The target is a LysM domain-containing protein from Nocardia.

Target sequence: MALRTAEQTFLPLISRIAKLRQYVDESGLAIQDAKAVGVTAEQLEDTLRGIARKTDVRYGDIPETVRATIAAPAEAGAAVPAPRARLALRTVEQTFLPLVSRFAKLRAYVDEAVLAVADAKAAGVDGEHLEDTLRSIARKNGTSYNDIPAAVRAAISDD

Starting binder sequence: MSEKTRRKLIKAEIALNQHFAGNVQGKIEYLEKNEPGAELAIEIYREAYGFALAEIAELRELLQ

Modelled complex:
């Protein structure tokens, strides 16, 4: 049985997102400085590799769109990947963390609801009383009963 | 816990992981269609999708 919370399961990805955010922010500034000064592509790459070490990001693991700035002449790599990567990463942070939080709440509901159904069946509890119990379990776990996905609801109720 | 209840719990957890994977896949498809240059976000969501699939595989083995 997997016993980690959903947040613990995704913690390595959450940590990677935070580190990549720092890398993108610092590298974006370095690219703008390089454009203003006119450094060589080799000089820019050395700087970006240094930023990767500083932010604890393995340079080879940086997505190609960010790294494309390095492979091009300094004038070509000045802006496009870093600003879009920064915006996309922030969007992921703002949508991914709530998604993981919702998943954790639903999992807590599933674990408790399956037991409640088993107990109700053993005791001969009618369906209306069982539904009241399931609605209470959803509320306790921070979810709305009506928002439980249909396939999950069916799996819990299946005989 | 009875074996019937344990199997029901595992099946419900599989259903939940399938729902999560579907949501993540939907976000990937949206980004691929509508957001040029979203490769970083797409990679992150693909990793989350992989975690959900791995969990489903582990849960299915517990049903054996």

Every structure and every binding outcome below is computed by a model that predicts structures; no assay has measured any of it.

The starting binder is the first incumbent. In its helix 2, Leu40 rests against the target's Leu89, and neighbouring Ala41 lightly meets the target's Val92. What is the net effect on binding when the incumbent is altered to give the p.Leu40Ala, p.Ala41His variant?

Result: A predicted net loss in binding, so the incumbent stays. Ala40 now touches the target's Val66 instead of Leu89, while His41 meets Ala88 and Val92 and hydrogen-bonds to the backbone of Ala88 and Leu89. The likely reason is that alanine offers less nonpolar surface than leucine, though the two edits are not separated.

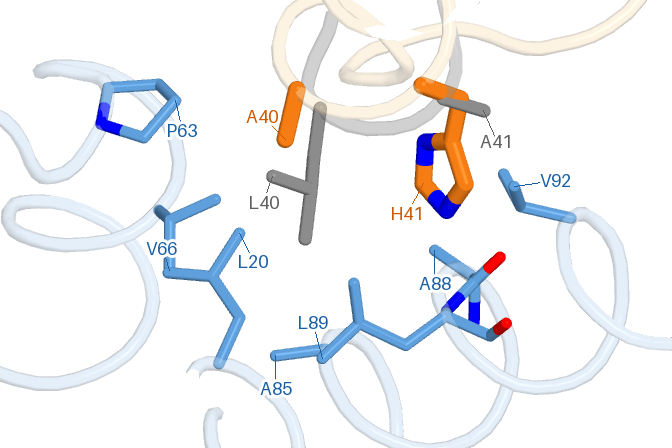
Close-up of p.Leu40Ala and p.Ala41His, with the old side chains gray, the new ones orange and the target's Leu20, Pro63, Val66, Ala85, Ala88, Leu89 and Val92 blue. Throughout, dashed lines are the polar contacts of just the one model drawn; only those that persist from model to model count as bonds in the text.

Phe51, in helix 2 of the binder, lies against the target's Phe10. Suppose p.Phe51His were introduced into the binder. What would happen to its binding?

Result: Probably little change at all, by prediction, and the edit is not carried forward. His51 touches the target's Leu13 rather than Phe10, and the binder's Glu43 picks up Pro63. Histidine is also aromatic, which may be why the swap is tolerated.

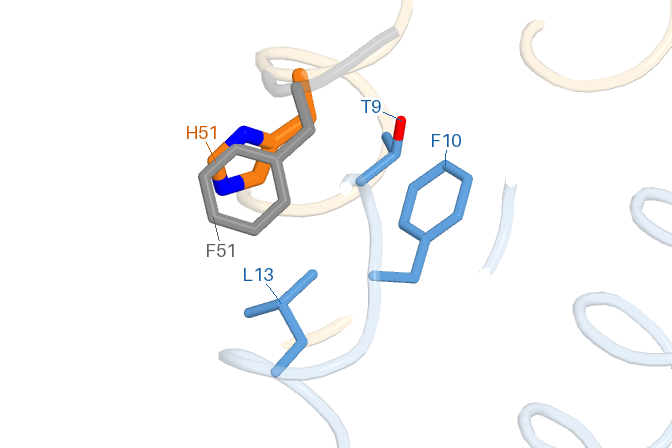
Close-up of p.Phe51His with the target's Thr9, Phe10 and Leu13.

The next candidate combines p.Lys11Pro and p.Leu16Phe in helix 1 with p.Glu43Ile in helix 2. In the incumbent, Lys11 only grazes the target's Ala155, Leu16 sits among Phe103, Leu106, Arg107 and Val152, and Glu43 forms a salt bridge with Arg16. Does this trio hurt the binder's binding?

Result: Yes, it is predicted to hurt binding badly, and the incumbent stands. The model cannot place this variant with confidence, so there are no new contacts to read. Proline tends to disrupt a helix, which is one likely cause, but the trial cannot divide the blame among three edits.

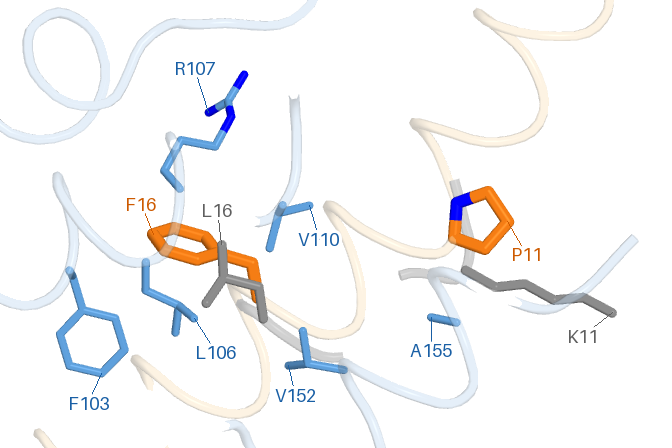
Close-up of p.Lys11Pro and p.Leu16Phe with the target's Phe103, Leu106, Arg107, Val110, Val152 and Ala155.

Now p.Lys11Leu is tried alone, at the helix 1 position that has only a light contact with the target's Ala155. We are trying to decide which candidates to keep, so should this one bind the target worse than the incumbent?

Result: No, about the same, as far as the model can tell; the incumbent is kept. Leu11 has the same faint contact with Ala155, and the binder's Phe51 gains the target's Leu13. With so little target surface in reach, trading charge for a nonpolar side chain probably has little to act on.

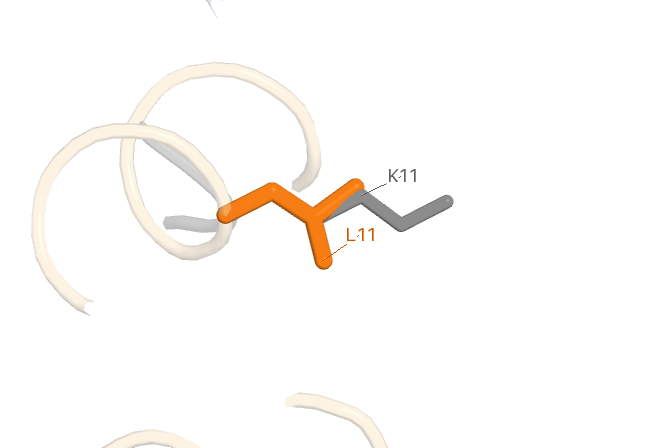
Close-up of p.Lys11Leu, where no target residue is close enough to be drawn.

This candidate brings p.Leu9Gly in helix 1 together with p.Ala41Leu and p.Ile44Leu in helix 2. Leu9 touches the target's Met1, Asp111 and Val114; Ala41 lightly meets Val92; Ile44 contacts Leu13, Ile17 and Val92. Do these edits leave binding unchanged?

Result: Yes, roughly unchanged in the prediction, and the incumbent remains. Gly9 keeps only a faint contact with Val114, Leu41 gains a fuller one with Val92, and Leu44 trades Val92 for Phe96. Nonpolar surface added at 41 may offset what is lost at 9, but the trial does not isolate either.

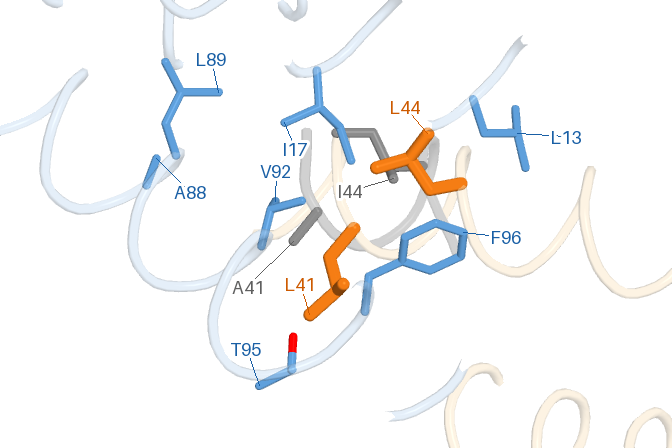
Close-up of p.Ala41Leu and p.Ile44Leu with the target's Leu13, Ile17, Ala88, Leu89, Val92, Thr95 and Phe96.

Two helix 1 positions change next. Lys8 touches the target's Val114 and hydrogen-bonds to the backbone of Asp158, while Asn23 has no steady target contact. What is the net effect on binding when the incumbent is altered to give the p.Lys8His, p.Asn23Val variant?

Result: A predicted net gain in binding, and both edits are carried forward in a new incumbent. His8 meets the target's Val114, Val117 and Asp159 and hydrogen-bonds to the backbone of Ala155 and Ile156. Val23 now touches Leu99, a plausible benefit because both are nonpolar. How the gain divides between the edits is unknown.

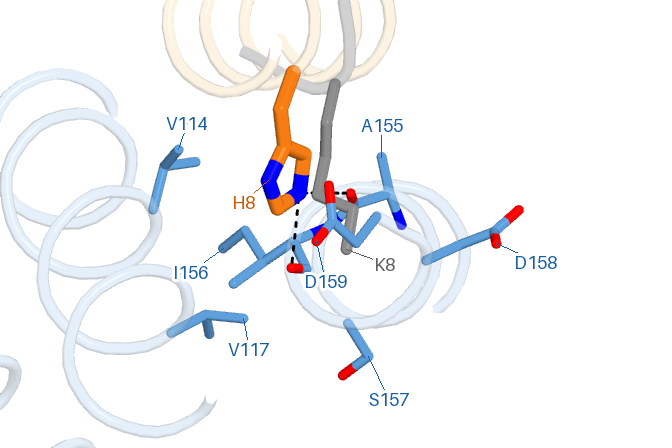
Close-up of p.Lys8His with the target's Val114, Val117, Ala155, Ile156, Ser157, Asp158 and Asp159.

Ala12, in helix 1 of the binder, sits against the target's Ala155. Suppose p.Ala12Ile were introduced into the binder. What would happen to its binding?

Result: It would probably weaken, and by a large margin in the prediction; the incumbent is unchanged. The model finds no placement it trusts, so no new contacts can be described. Isoleucine is much bulkier than alanine, and there is likely too little room for it here. This edit was made alone, so the loss belongs to it.

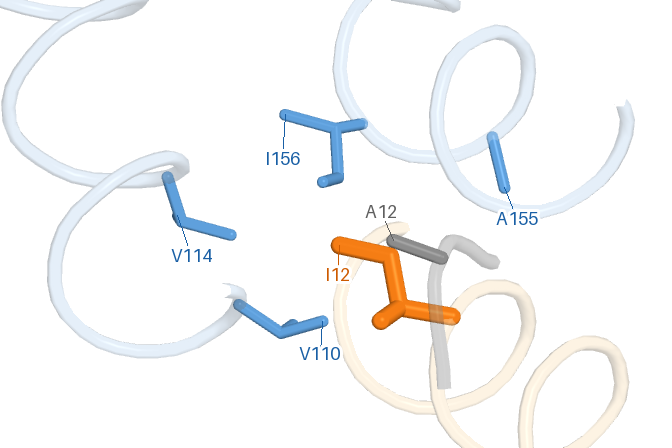
Close-up of p.Ala12Ile with the target's Val110, Val114, Ala155 and Ile156.

A further candidate carries p.Met1Thr, p.His8Tyr and p.Leu40Ile. Met1, in the loop before helix 1, grazes the target's Leu115; His8 has the contacts just gained; Leu40, in helix 2, touches Ala88 and Leu89. Does this combination hurt the binder's binding?

Result: Yes, it is predicted to hurt binding severely, so none of the three is kept. Tyr8 hydrogen-bonds to the target's Lys121 and to the backbone of Asp159, but gives up Val114 and Val117. Ile40 meets Val66 and Leu89, and Thr1 still grazes Leu115. These contacts do not account for so large a drop.

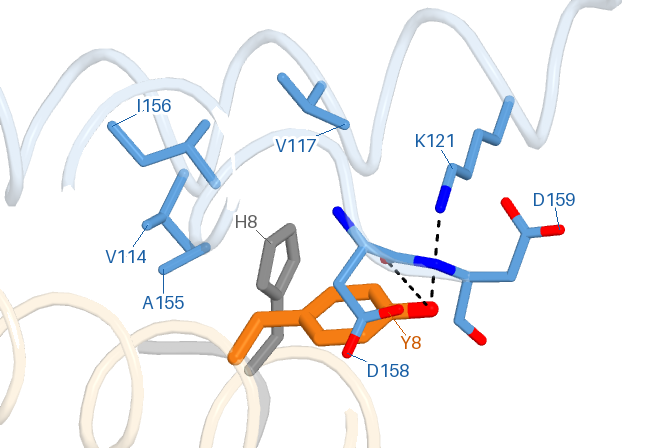
Close-up of p.His8Tyr with the target's Val114, Val117, Lys121, Ala155, Ile156, Asp158 and Asp159.

Here the edits are p.His8Leu in helix 1, with p.Leu40Trp and p.Glu58Trp in helix 2. His8 and Leu40 have the contacts already described, and Glu58 forms a salt bridge with the target's Arg4. Should this candidate bind the target worse than the incumbent?

Result: Yes, far worse by prediction, and the incumbent holds. Trp40 spreads over the target's Leu20, Val24, Ile62, Pro63, Val66 and Leu89, Leu8 touches Val114 and Ile156, and Trp58 meets Leu3 and Arg4. Losing the charge pairing at 58 may contribute, but the contacts, several of them new, do not explain the size of the loss.

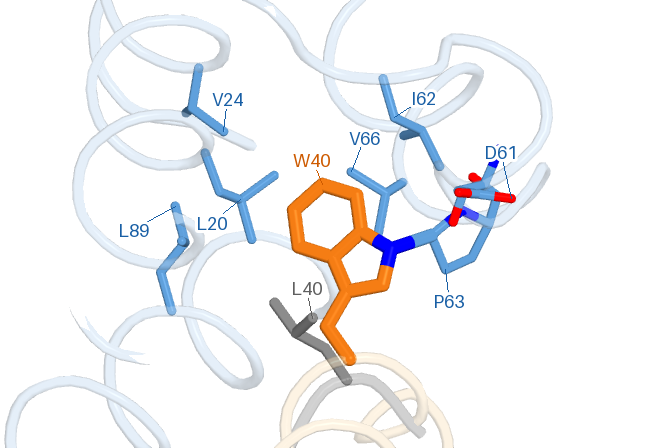
Close-up of p.Leu40Trp with the target's Leu20, Val24, Asp61, Ile62, Pro63, Val66 and Leu89.

Glu13, in helix 1 of the binder, forms a salt bridge with the target's Arg107 but also lies close to Asp111, which shares its negative charge. Does p.Glu13Arg leave binding unchanged?

Result: No, binding is predicted to go up, and Arg13 joins the incumbent. It forms a salt bridge with the target's Asp111, hydrogen-bonds to the backbone of Arg4 and touches Leu3, though it now sits near the like-charged Arg107. Turning a repulsion with Asp111 into an attraction is the likely benefit, and the edit stands alone.

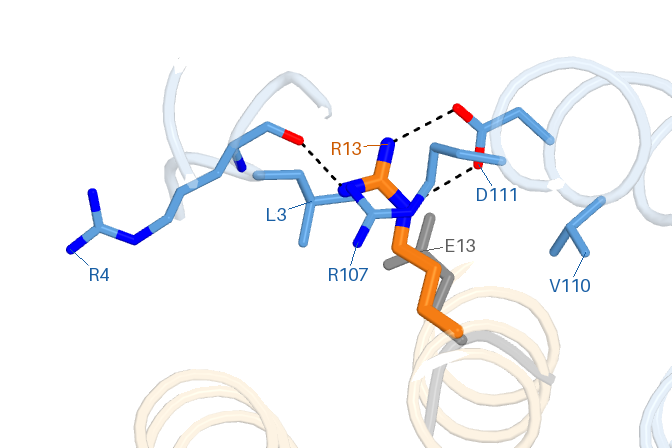
Close-up of p.Glu13Arg with the target's Leu3, Arg4, Arg107, Val110 and Asp111.

Three residues at the heart of both helices change together. Leu16 contacts the target's Phe103, Leu106, Arg107, Val110 and Val152; Tyr45 hydrogen-bonds to Thr95 and touches Phe96 and Leu99; Ala48 meets Phe10 and Phe96. What is the net effect on binding when the incumbent is altered to give the p.Leu16Phe, p.Tyr45Arg, p.Ala48Arg variant?

Result: A large predicted net loss in binding, leaving the incumbent as it was. The variant has no reliable modelled placement, hence no new contacts. Two charged arginines probably suit these largely nonpolar surroundings poorly, but the share of each edit is unresolved.

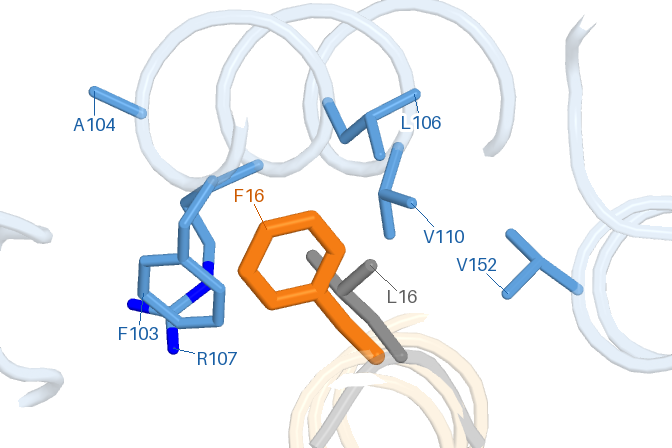
Close-up of p.Leu16Phe, laid onto the earlier design's pose, with the target's Phe103, Ala104, Leu106, Arg107, Val110 and Val152.

His8 now contacts the target's Val114, Val117, Ile156 and Asp159 and hydrogen-bonds to the backbone of Ala155 and Ile156. Suppose p.His8Thr were introduced into the binder. What would happen to its binding?

Result: Probably little change at all, according to the model, and His8 stays. Thr8 keeps the target's Val114 and Ile156 but loses the hydrogen bonds. The smaller side chain seems to retain enough nonpolar contact, suggesting that histidine's extra contacts matter little here.

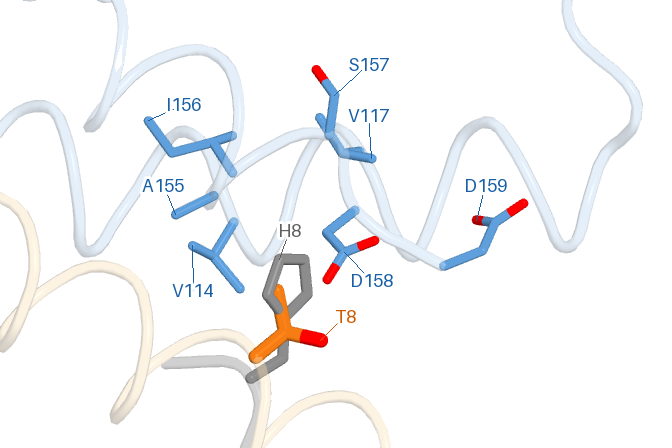
Close-up of p.His8Thr with the target's Val114, Val117, Ala155, Ile156, Ser157, Asp158 and Asp159.

All three edits in this candidate lie in helix 1: p.Lys11Leu, p.Asn17His and p.Lys27Arg. Lys11 grazes the target's Ala155, Asn17 touches Phe103 and hydrogen-bonds to Arg107, and Lys27 rests on Leu99. Do they hurt the binder's binding?

Result: No, predicted binding is essentially unchanged, and the incumbent is retained. His17 keeps the hydrogen bond to the target's Arg107 but swaps Phe103 for Phe10. Arg27 keeps Leu99 and adds a hydrogen bond to the backbone of Thr95, while Leu11 still only grazes Ala155. The changes look mild, since arginine also preserves lysine's positive charge.

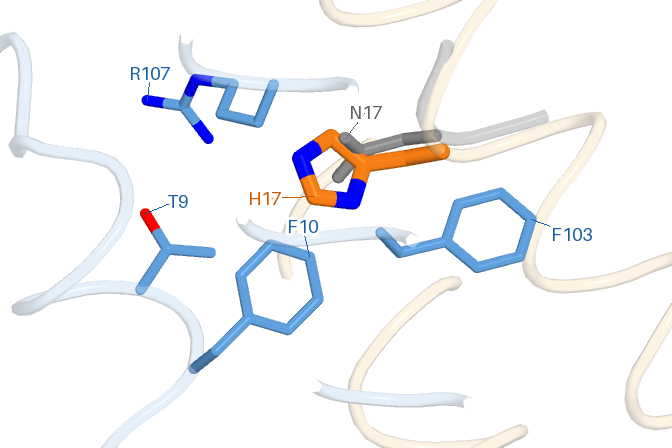
Close-up of p.Asn17His with the target's Thr9, Phe10, Phe103 and Arg107.

Arg6, near the start of helix 1 in the binder, touches the target's Met1. Should the p.Arg6Gln candidate bind the target worse than the incumbent?

Result: No, about the same in the prediction, so Arg6 remains. Gln6 makes the same contact with Met1. Methionine is uncharged, so the contact probably does not depend on arginine's charge.

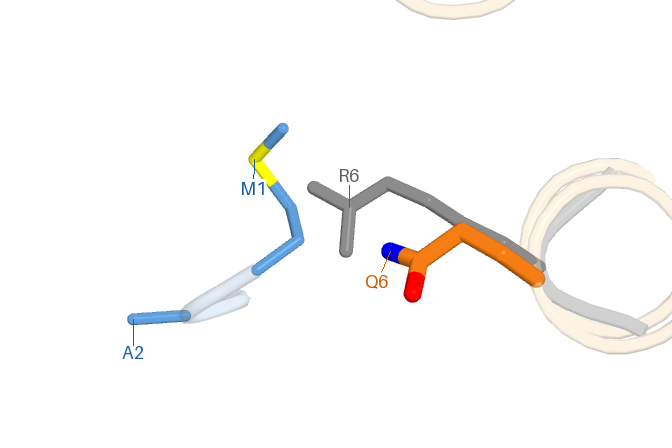
Close-up of p.Arg6Gln with the target's Met1 and Ala2.

Three acidic residues of helix 2 are replaced at once: p.Glu39Arg, p.Glu43Arg and p.Glu47Gln. Glu39 hydrogen-bonds to the target's Thr65, while Glu43 and Glu47 both form salt bridges with Arg16, and Glu47 also touches Leu13. Do these edits leave binding unchanged?

Result: Yes, about unchanged by prediction, and the acidic residues stay in the incumbent. Arg39 has no steady contact, Arg43 touches the target's Pro63, and Gln47 only grazes Arg16. Losing both salt bridges would be expected to cost something, and the contacts do not show what compensates.

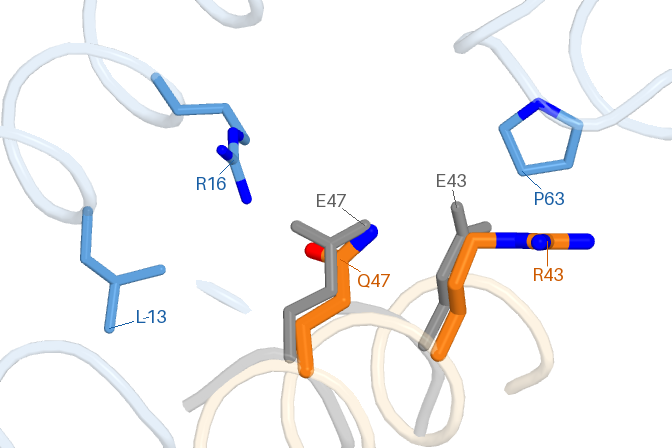
Close-up of p.Glu43Arg and p.Glu47Gln with the target's Leu13, Arg16 and Pro63.

The next pair revisits His8, with its contacts near the end of the target chain, and Ala48, which touches the target's Phe10 and Phe96. What is the net effect on binding when the incumbent is altered to give the p.His8Gly, p.Ala48Tyr variant?

Result: A predicted net loss in binding; neither edit is adopted. Gly8 retains only a faint contact with the target's Val114, and Tyr48 meets Leu13 and Phe96 but not Phe10. Glycine's lack of a side chain probably leaves contact unmade, though the bulk added at 48 could equally be responsible.

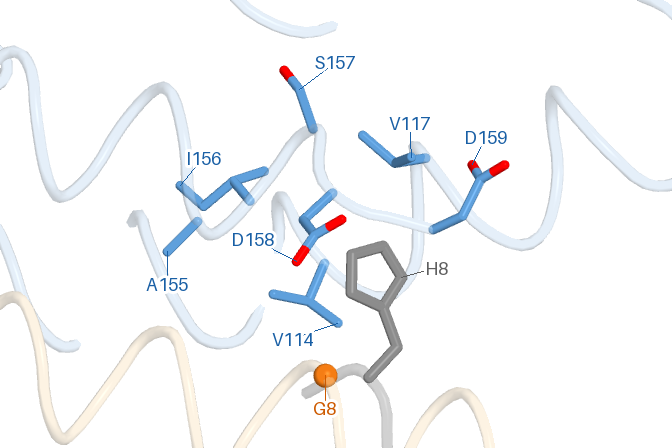
Close-up of p.His8Gly with the target's Val114, Val117, Ala155, Ile156, Ser157, Asp158 and Asp159.

This candidate combines p.Arg6Lys and p.Val24Phe in helix 1 with p.Leu62Phe in helix 2. Arg6 and Leu62 both touch the target's Met1, and Val24 just reaches Leu99. Suppose all three were introduced into the binder. What would happen to its binding?

Result: It would likely improve, in the model's estimate, and all three edits enter the incumbent. Phe24 contacts the target's Phe10, Phe96 and Leu99, Phe62 touches Met1 and Leu3, and Lys6 has no steady contact. Larger aromatic side chains probably suit these mostly nonpolar neighbours, but no single edit can claim the gain.

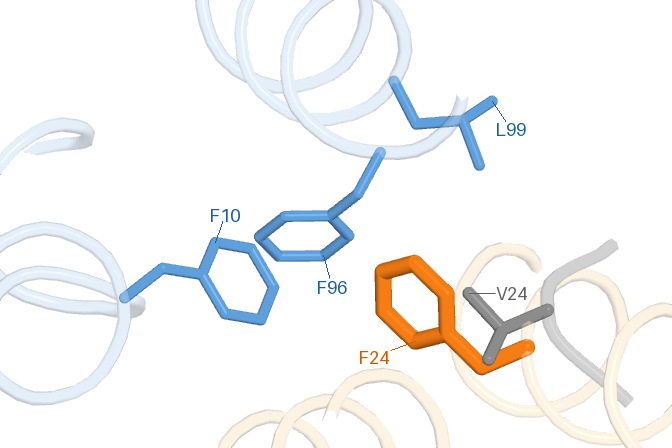
Close-up of p.Val24Phe with the target's Phe10, Phe96 and Leu99.

That last incumbent is the best design overall, predicted to bind far better than the start. It carries p.Arg6Lys, p.Lys8His, p.Glu13Arg, p.Asn23Val, p.Val24Phe and p.Leu62Phe.

Final binder sequence: MSEKTKRHLIKARIALNQHFAGVFQGKIEYLEKNEPGAELAIEIYREAYGFALAEIAELREFLQ

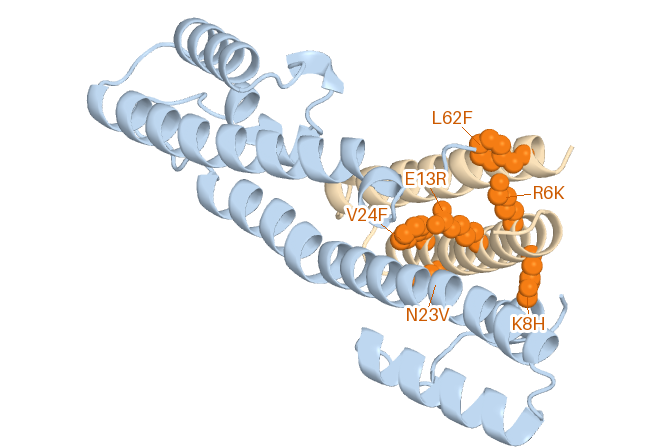
The whole final complex, target pale blue and binder pale orange, with the side chains that differ from the start as orange spheres.

What does this target want from a binder? The predictions favor two helices presenting nonpolar and aromatic side chains. In helix 1, Leu16, Phe20, Val23 and Phe24 meet the target's Phe10, Phe96, Leu99, Phe103 and Leu106; in helix 2, Leu40, Ile44, Tyr45 and Phe51 cover Leu13, Ile17, Leu89, Val92 and Phe96. Position 13 favors a positive charge facing the target's Asp111, and position 12 favors a small residue; both lessons come from edits made alone.

Other lessons are looser. Leucine at 40 outlasts alanine, isoleucine and tryptophan, and leucine at 16 outlasts phenylalanine twice, but always in combinations. Arginine or tyrosine at 48 appears only in losing candidates, as does proline at 11, so all are best avoided until tested singly. Position 8 accepts histidine or threonine, position 11 accepts leucine, and position 51 accepts histidine. The acidic residues at 39, 43 and 47 seem replaceable together, despite their salt bridges. Whether any of these designs really binds remains unknown.